# Antibody mutations at the interface with a HicB family antitoxin

The antibody Fv covered a mixed surface on a HicB family antitoxin from a Pyrinomonadaceae bacterium: one face of a helix, the neighbouring strands and loops, and an acidic stretch near the C terminus. All structures and effects on binding were computational predictions, not measurements.

Target sequence: MNAAQYTYEAMWSEEERTFIARVTEFPSLAARGDSRGSSLRSLRRVVDAVVKDLAKSGEEIPEPSNGNKRGKK

Starting design: VH: QVQLQQSGAEVKKPGESLKISCEASGYTGTSFFIGWVRQMPGKGLEWMGIIFFGTSDTRYSPPFQGQVTITADRSITTAYLEWSSLKASDTAMYYCARLTLSASRLGFDPWGQGTLVTVSS VL: DIQMTQSPDSLAVSLGERATINCESSQTLFNQPTGKNYLAWYQQKPGQPPKLLISWASTRASGVPDRFSGSGSGTSFTLTISSLQAEDVAVYYCQQFLWPPFTFGQGTRLEIK

This is the structural model for those sequences.
């Protein structure tokens, strides 16, 4: 599965005073950033590493959500 | 396969600094998450925070944010937990554990043996 | 933050009898896109670090005896020991992994009656 097809989003956390990015297919994974973009880039690096490890070990990798979904525009 | 070895027990006084370690061995992947868990004497488990070695990204539980620092040295696959100024209330057992997140496994596995920190005047 | 509440705080069960431990979360732990509940169970024997028992609410970890089972979904989960053995004396914890902070329940102490 290609991690680029996962559903990512970032939102401002008033409590933590930072942007937090999440990914639907890996809800336990999150990343912080001082901008929406930087949080998403950080999360993508984490997700890519996790997916690579799962693939190398022959573990099942979460499938992207519905490919017909547009995701955030 | 993965084993976590923590640094030895510490006896400290209030106001002193401390850095304890968690060394991983037997890891074969490119991703690596180490969490820290506190257990005060006679009490339950408290999640303190977590670090991803690949990016050094950290997340802390709110009570520990600003109270401790979690760092990592990727070259020796070691995570650290550090206090700049210990308090008597920091007396506890501290565990490190690896987060396992795959289709078949979810949770902390394995755990380190624990590091007992005693802070008293 | 997601709060995890276990019940009872302690229980005593006779050898060979069933022990039941409950865990309730303040928010659903079910993630619809993955179809999984982000809950784990641990056993901690005296003087030892915790040991992972159950992943994904119901999947036994490697080497965990069949007498341990997990069930439940959403906000309510149960750990069951179908026939208590002497070596099962421990404190049991649930932990959620849906969203950080990854909180534990307060623990349930299990003793032999």
């Amino acid at each position: 599965m290609n991690a680029a097809q996962y559903t990512y989003e970032a939102m401002w956390s008033e409590e933590e005073r930072t942007f937090i990015a999440r990914v639907t297919e890996f809800p336990s994974l999150a990343a912080r950033g001082d901008s929406r973009g930087s949080s998403l880039r950080s999360l993508r690096r984490v997700v890519d590493a996790v997916v690579k490890d799962l693939a190398k070990s022959g573990e099942e990798i979460p499938e992207p959500s519905n490919g017909n979904k547009r995701g955030k525009k | 396969q993965v084993q976590l070895q923590q640094s030895g027990a510490e006896v400290k006084k209030p106001g002193e600094s401390l850095k304890i370690s968690c060394e991983a061995s037997g890891y074969t992947g490119t991703s690596f998450f180490i969490g820290w868990v506190r257990q005060m004497p006679g009490k339950g488990l408290e999640w303190m925070g977590i670090i991803f070695f690949g990016t050094s990204d950290t997340r802390y539980s709110p009570p520990f944010q600003g109270q401790v620092t979690i760092t990592a040295d990727r070259s020796i696959t070691t995570a650290y937990l550090e206090w700049s100024s210990l308090k008597a209330s920091d007396t506890a057992m501290y565990y490190c554990a690896r987060l396992t997140l795959s289709a078949s496994r979810l949770g902390f596995d394995p755990w380190g043996q624990g590091t007992l920190v005693t802070v008293s005047s | 933050d997601i709060q995890m509440t276990q019940s009872p705080d302690s229980l005593a069960v006779s050898l060979g009898e069933r022990a039941t431990i409950n865990c309730e979360s303040s928010q659903t732990l079910f993630n619809q896109p993955t179809g999984k509940n982000y809950l784990a169970w641990y056993q901690q024997k005296p003087g030892q670090p915790p040991k992972l028992l159950i992943s994904w609410a119901s999947t036994r970890a490697s080497g965990v005896p069949d007498r341990f089972s997990g069930s439940g979904s959403g906000t309510s989960f149960t750990l069951t020991i179908s026939s208590l053995q002497a070596e099962d004396v421990a404190v049991y914890y649930c932990q959620q992994f849906l969203w950080p902070p990854f909180t534990f329940g307060q623990g349930t102490r299990l003793e032999i009656k």

Residues are numbered sequentially along each chain. Each variant was made from the best design so far, called the working design.

## The loops around target Pro27 and Leu29

Heavy-chain D57N with light-chain P33L was predicted to impair binding severely. Heavy-chain Asp57 had grazed target Ala31 and Arg32, and light-chain Pro33 had rested against target Thr24. The variant could not be placed reliably, so contacts offered no explanation, although removing a proline may have loosened CDR-L1.

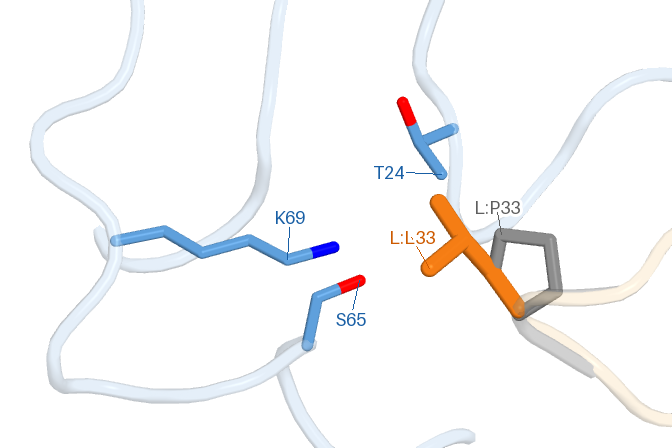
Light-chain P33L overlaid on the earlier pose, with the old side chain gray, the new one orange, and target Thr24, Ser65 and Lys69 blue. Dashes in these pictures mark polar contacts in a single prediction; the discussion ignores those that don't recur across predictions.

For heavy-chain L101D with A103G, the predicted outcome was a large loss of affinity. In CDR-H3, Leu101 had lain against target Phe26 and Leu29, and Ala103 against target Glu60. No dependable pose emerged. Burying a carboxylate among hydrophobic side chains was a plausible cost, though not separable from the flexibility added by glycine.

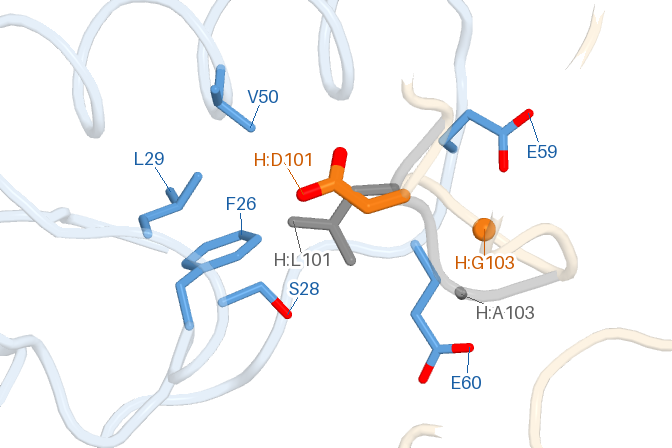
Heavy-chain L101D and A103G overlaid on the earlier pose, near target Phe26, Leu29 and Glu60.

With light-chain L98F and F102W, affinity was expected to decrease. Position 98 exchanged its contact with target Pro27 for packing and a backbone hydrogen bond with Arg22, while position 102 reached target Pro27 as well as Ser28. The pose shifted, and heavy-chain Thr58 lost its backbone hydrogen bond to target Arg32, suggesting that CDR-L3 had become too bulky.

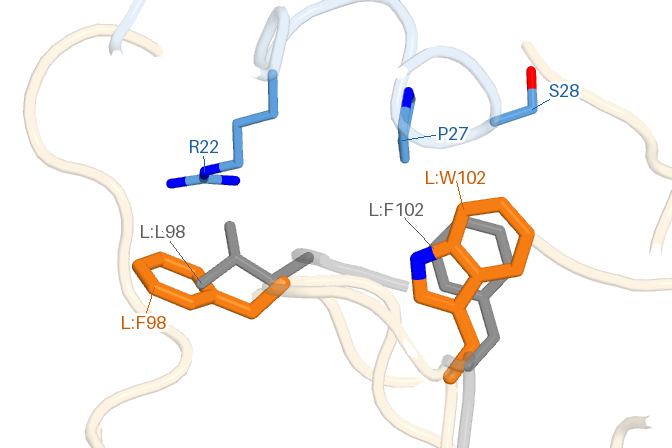
Light-chain L98F and F102W near target Arg22, Pro27 and Ser28, with the old binder overlaid on the new pose.

Light-chain N31V yielded a far looser predicted binder. Asn31 had sat against target Pro27, whereas the valine variant had no trustworthy pose. A nonpolar side chain that branches close to the backbone may have fitted this site poorly.

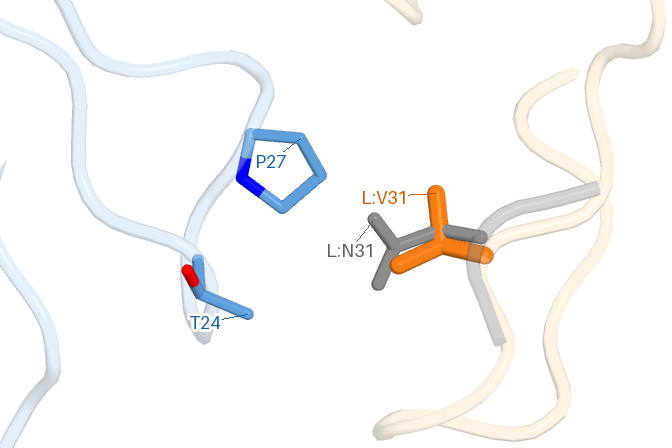
Light-chain N31V overlaid on the earlier pose, beside target Thr24 and Pro27.

## The target helix and its flanks

Heavy-chain F33Y with light-chain F102I made the antibody a much looser partner in the model. Heavy-chain Phe33 had contacted target Leu29, Val46 and Val50, but tyrosine kept only the first two. Nearby, heavy-chain Thr30 lost both hydrogen bonds to target Asp53, while light-chain Ile102 only brushed target Ser28. Either mutation could have been responsible.

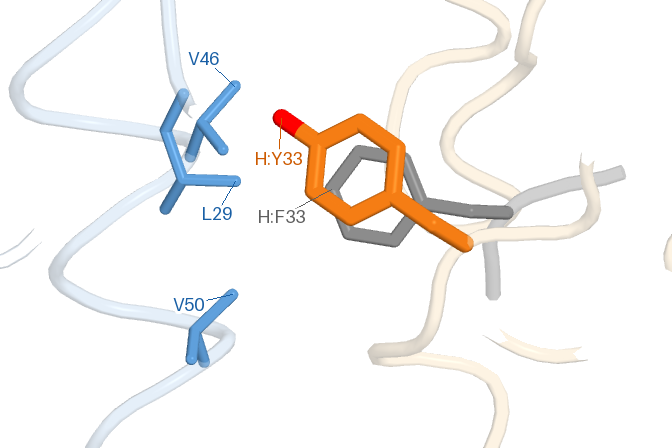
Heavy-chain F33Y with target Leu29, Val46 and Val50.

When heavy-chain F33Y was paired with T55S instead, the computed verdict was again severe impairment. The ring's contact with target Val50 and the bonds from heavy-chain Thr30 to target Asp53 disappeared as before. Position 55 made only marginal contact with either side chain, so suspicion fell on the tyrosine.

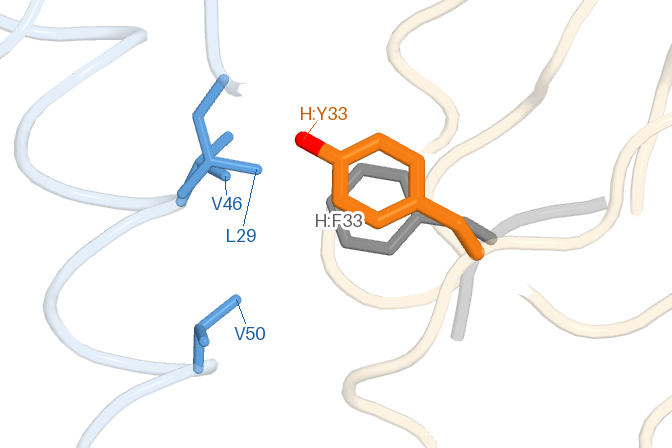
Heavy-chain F33Y beside target Leu29, Val46 and Val50.

For heavy-chain F33G with light-chain Y38F, the prediction was a large loss of affinity. Glycine removed the ring that had covered the hydrophobic patch, and phenylalanine removed the hydroxyl from a residue lying against target Pro27. No reliable pose was found, and the two effects could not be separated.

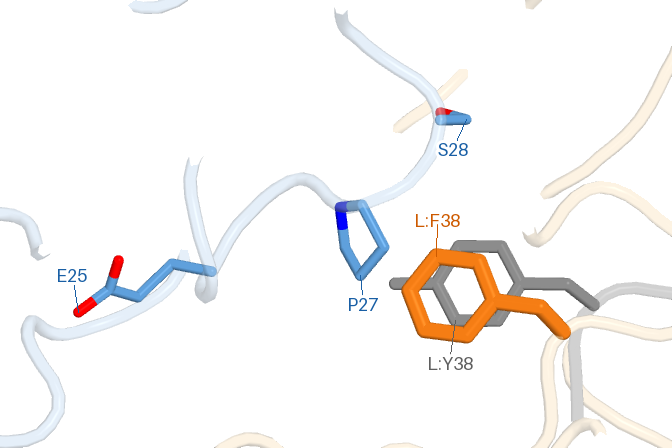
Light-chain Y38F with target Glu25, Pro27 and Ser28.

With heavy-chain D57E, affinity was predicted to increase. Aspartate had scarcely reached target Ala31 and Arg32. Glutamate packed against Ala31 and formed hydrogen bonds to target Ser42 and the Arg32 backbone. One extra methylene apparently brought the same charge within reach of these partners. D57E was carried forward in the working design.

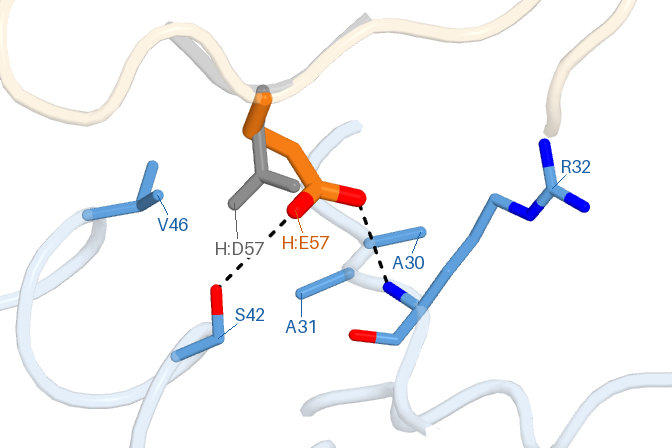
Heavy-chain D57E with target Ala31, Arg32 and Ser42.

Heavy-chain S31G yielded a looser modelled binder. Glycine kept the backbone hydrogen bond to target Asp53, but lost serine's side-chain bond to it and the packing against target Ala49 and Val50. Heavy-chain Phe33 also lost contact with Val50, suggesting that a small side chain at position 31 helped seat CDR-H1 on the helix.

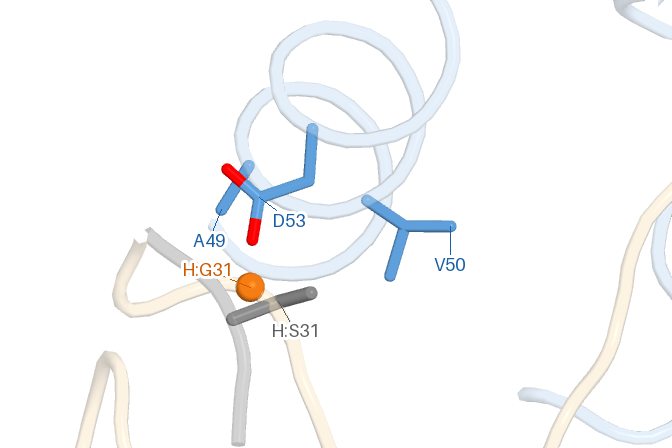
Heavy-chain S31G with target Ala49, Val50 and Asp53.

Heavy-chain T58I with light-chain Y38N was predicted to make a far looser partner. Heavy-chain position 58 lost its faint contact with target Arg32, while light-chain Asn38 still met target Pro27. Some contacts formed elsewhere, but heavy-chain Phe33, Phe52 and Arg59 lost their packing against target Val50, Ala49 and Arg32, respectively. Neither mutation could be singled out.

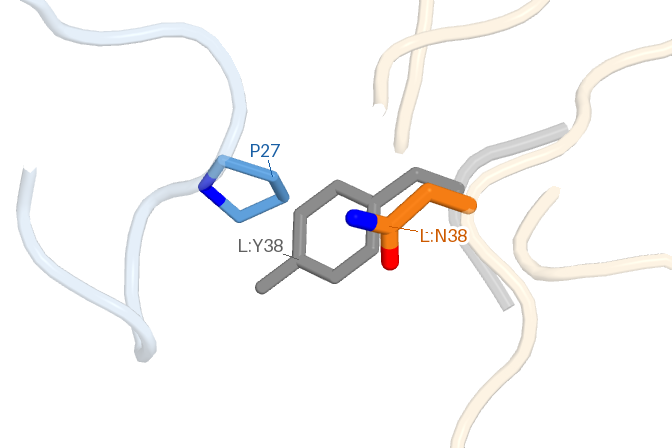
Light-chain Y38N beside target Pro27, with the old binder overlaid on the new pose.

When heavy-chain G29T and light-chain N31T were introduced, the computed verdict was impairment. Heavy-chain Thr29 made fuller contact with target Asp53, but light-chain Thr31 barely reached target Pro27, and heavy-chain Glu57 lost its bond to target Ser42. Threonine branches like valine, which may again have suited light-chain position 31 poorly, although the pairing left this uncertain.

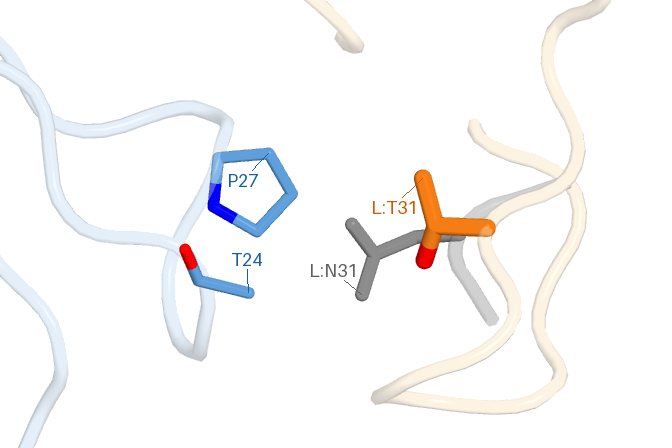
Light-chain N31T with target Thr24 and Pro27.

For heavy-chain F33Y alone, the predicted outcome was a large loss of affinity. Tyrosine retained target Leu29 but lost both Val46 and Val50. A single added hydroxyl was therefore enough to cause a decline, probably because this hydrophobic patch offered it little room and no good hydrogen-bond partner.

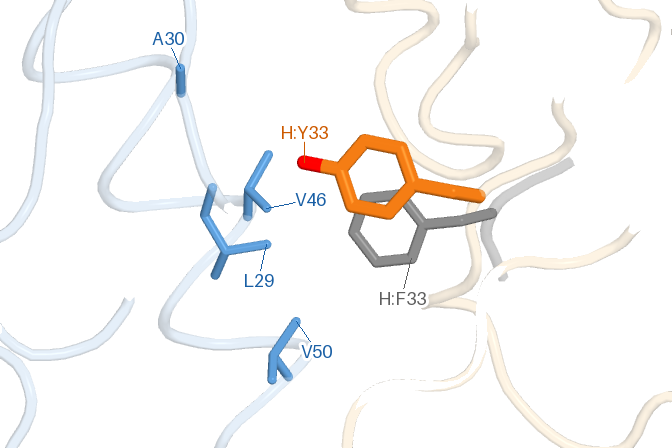
Heavy-chain F33Y with target Leu29, Ala30, Val46 and Val50.

## The charged rim

With heavy-chain S102D, affinity was expected to fall sharply. Serine had rested against target Glu59, and aspartate put a negative charge beside both Glu59 and Glu60, making repulsion the likely cause. The salt bridge from heavy-chain Arg59 to target Glu16 was also lost.

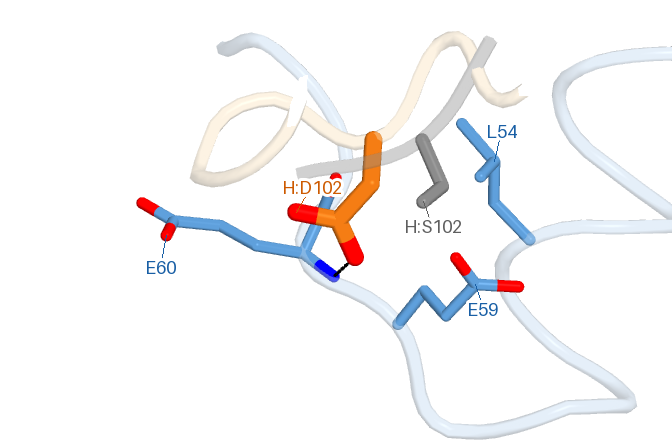
Heavy-chain S102D with target Leu54, Glu59 and Glu60.

Heavy-chain S102R yielded a binder predicted to be about equivalent to the working design. Arginine contacted target Leu54 and Glu59 and formed a salt bridge with target Asp53, while heavy-chain Ser104 gained hydrogen bonds to Glu59. However, heavy-chain Ser31 lost both of its bonds to Asp53, so the gains and losses may have cancelled. The mutation was not kept.

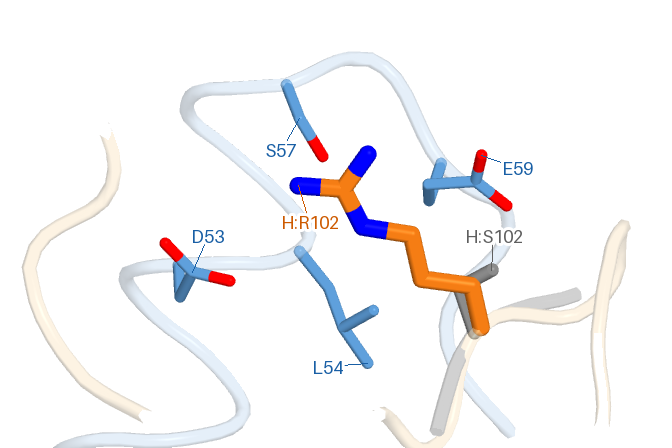
Heavy-chain S102R with target Asp53, Leu54 and Glu59.

Heavy-chain S31A with G54E made the antibody a tighter partner in the model. Alanine gave up serine's side-chain hydrogen bond to target Asp53, but kept the backbone bond and packed against target Ala49, Val50 and Asp53. Where glycine had made no consistent contact, heavy-chain Glu54 grazed target Arg45 and Ala49, perhaps adding weak attraction to the arginine. Neither mutation was tested alone, and both joined the working design.

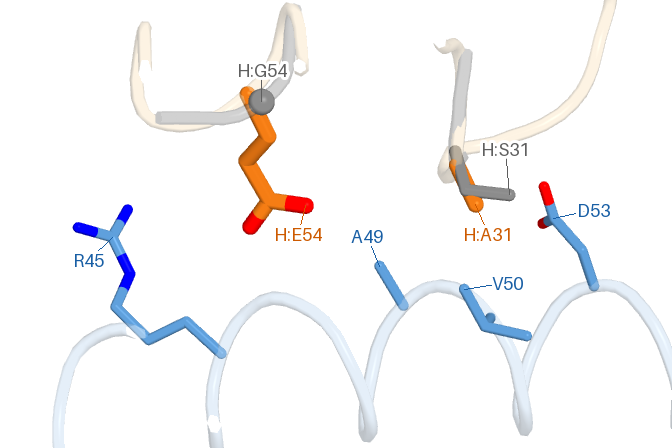
Heavy-chain S31A and G54E with target Arg45, Ala49, Val50 and Asp53.

## The target loop from Thr24 to Ser28

For heavy-chain T100Q with light-chain N31Y, the computed verdict was essentially no change. Heavy-chain position 100 had no stable target contact before or after. Light-chain Tyr31 preserved asparagine's contact with target Pro27 and its hydrogen bond to the Thr24 backbone, and added packing against Thr24. Contacts lost elsewhere, with target Ile20, Glu25 and Phe26, may have offset this. Neither mutation was retained.

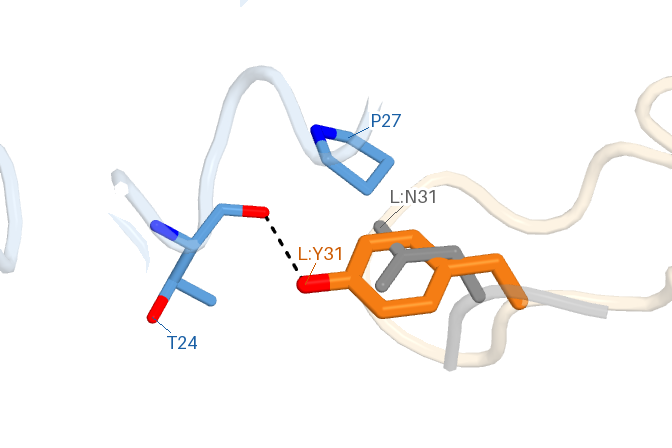
Light-chain N31Y with target Thr24 and Pro27.

For light-chain F97L, the prediction was no appreciable change in affinity. Both residues bonded to target Ser28 through their backbone, which probably explained the tolerance. Light-chain Leu98 gained a backbone bond to Ser28, but the working design stayed as it was.

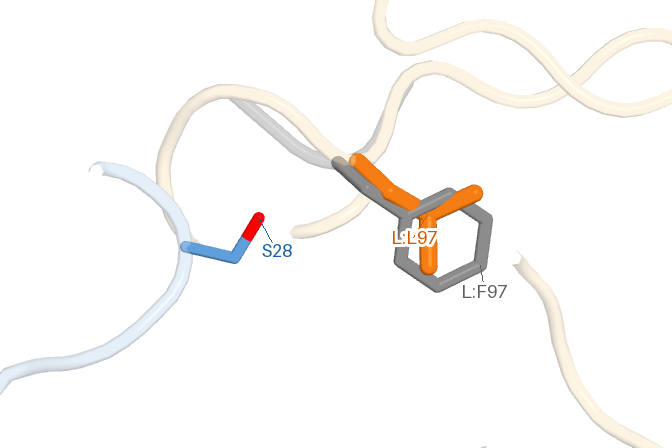
Light-chain F97L with target Ser28.

## The interface as a whole

The best design carried heavy-chain S31A, G54E and D57E with an unchanged light chain. It was predicted to bind far better than the starting design, and its interface was modelled with confidence.

Final design: VH: QVQLQQSGAEVKKPGESLKISCEASGYTGTAFFIGWVRQMPGKGLEWMGIIFFETSETRYSPPFQGQVTITADRSITTAYLEWSSLKASDTAMYYCARLTLSASRLGFDPWGQGTLVTVSS VL: DIQMTQSPDSLAVSLGERATINCESSQTLFNQPTGKNYLAWYQQKPGQPPKLLISWASTRASGVPDRFSGSGSGTSFTLTISSLQAEDVAVYYCQQFLWPPFTFGQGTRLEIK

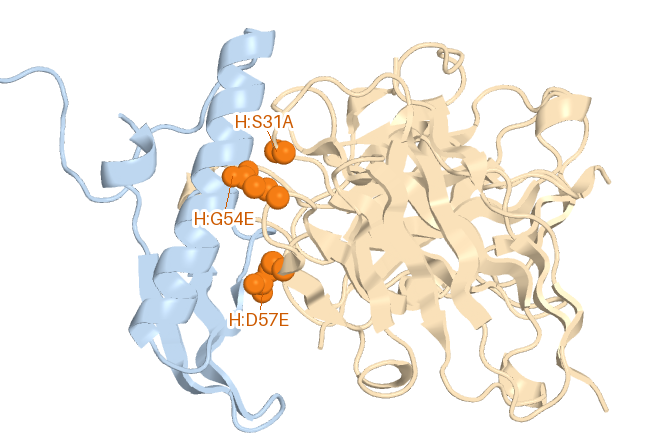
The final complex, with the target pale blue, the binder pale orange and the side chains that differ from the start as orange spheres.

The predictions favored a hydrophobic centre, with heavy-chain Phe33 on target Leu29, Val46 and Val50, flanked by heavy-chain Phe52 and Leu101. Along the helix, they favored a small side chain rather than glycine at heavy-chain position 31, with CDR-H1 hydrogen-bonded to target Asp53. Alanine there was favored jointly with heavy-chain Glu54. Heavy-chain position 57 benefited from glutamate's reach to target Ala31 and Arg32, although its bond to Ser42 was absent from the final model. Heavy-chain Arg59 supplied a salt bridge to target Glu16.

On the light chain, the predictions favored keeping Asn31, Tyr38, Leu98 and Phe102 around target Pro27 and Ser28, while position 97 tolerated leucine. They argued most clearly against tyrosine at heavy-chain position 33, aspartate at heavy-chain position 102 and valine at light-chain position 31. With less certainty, paired mutations also argued against a charge at heavy-chain position 101 and extra bulk in CDR-L3.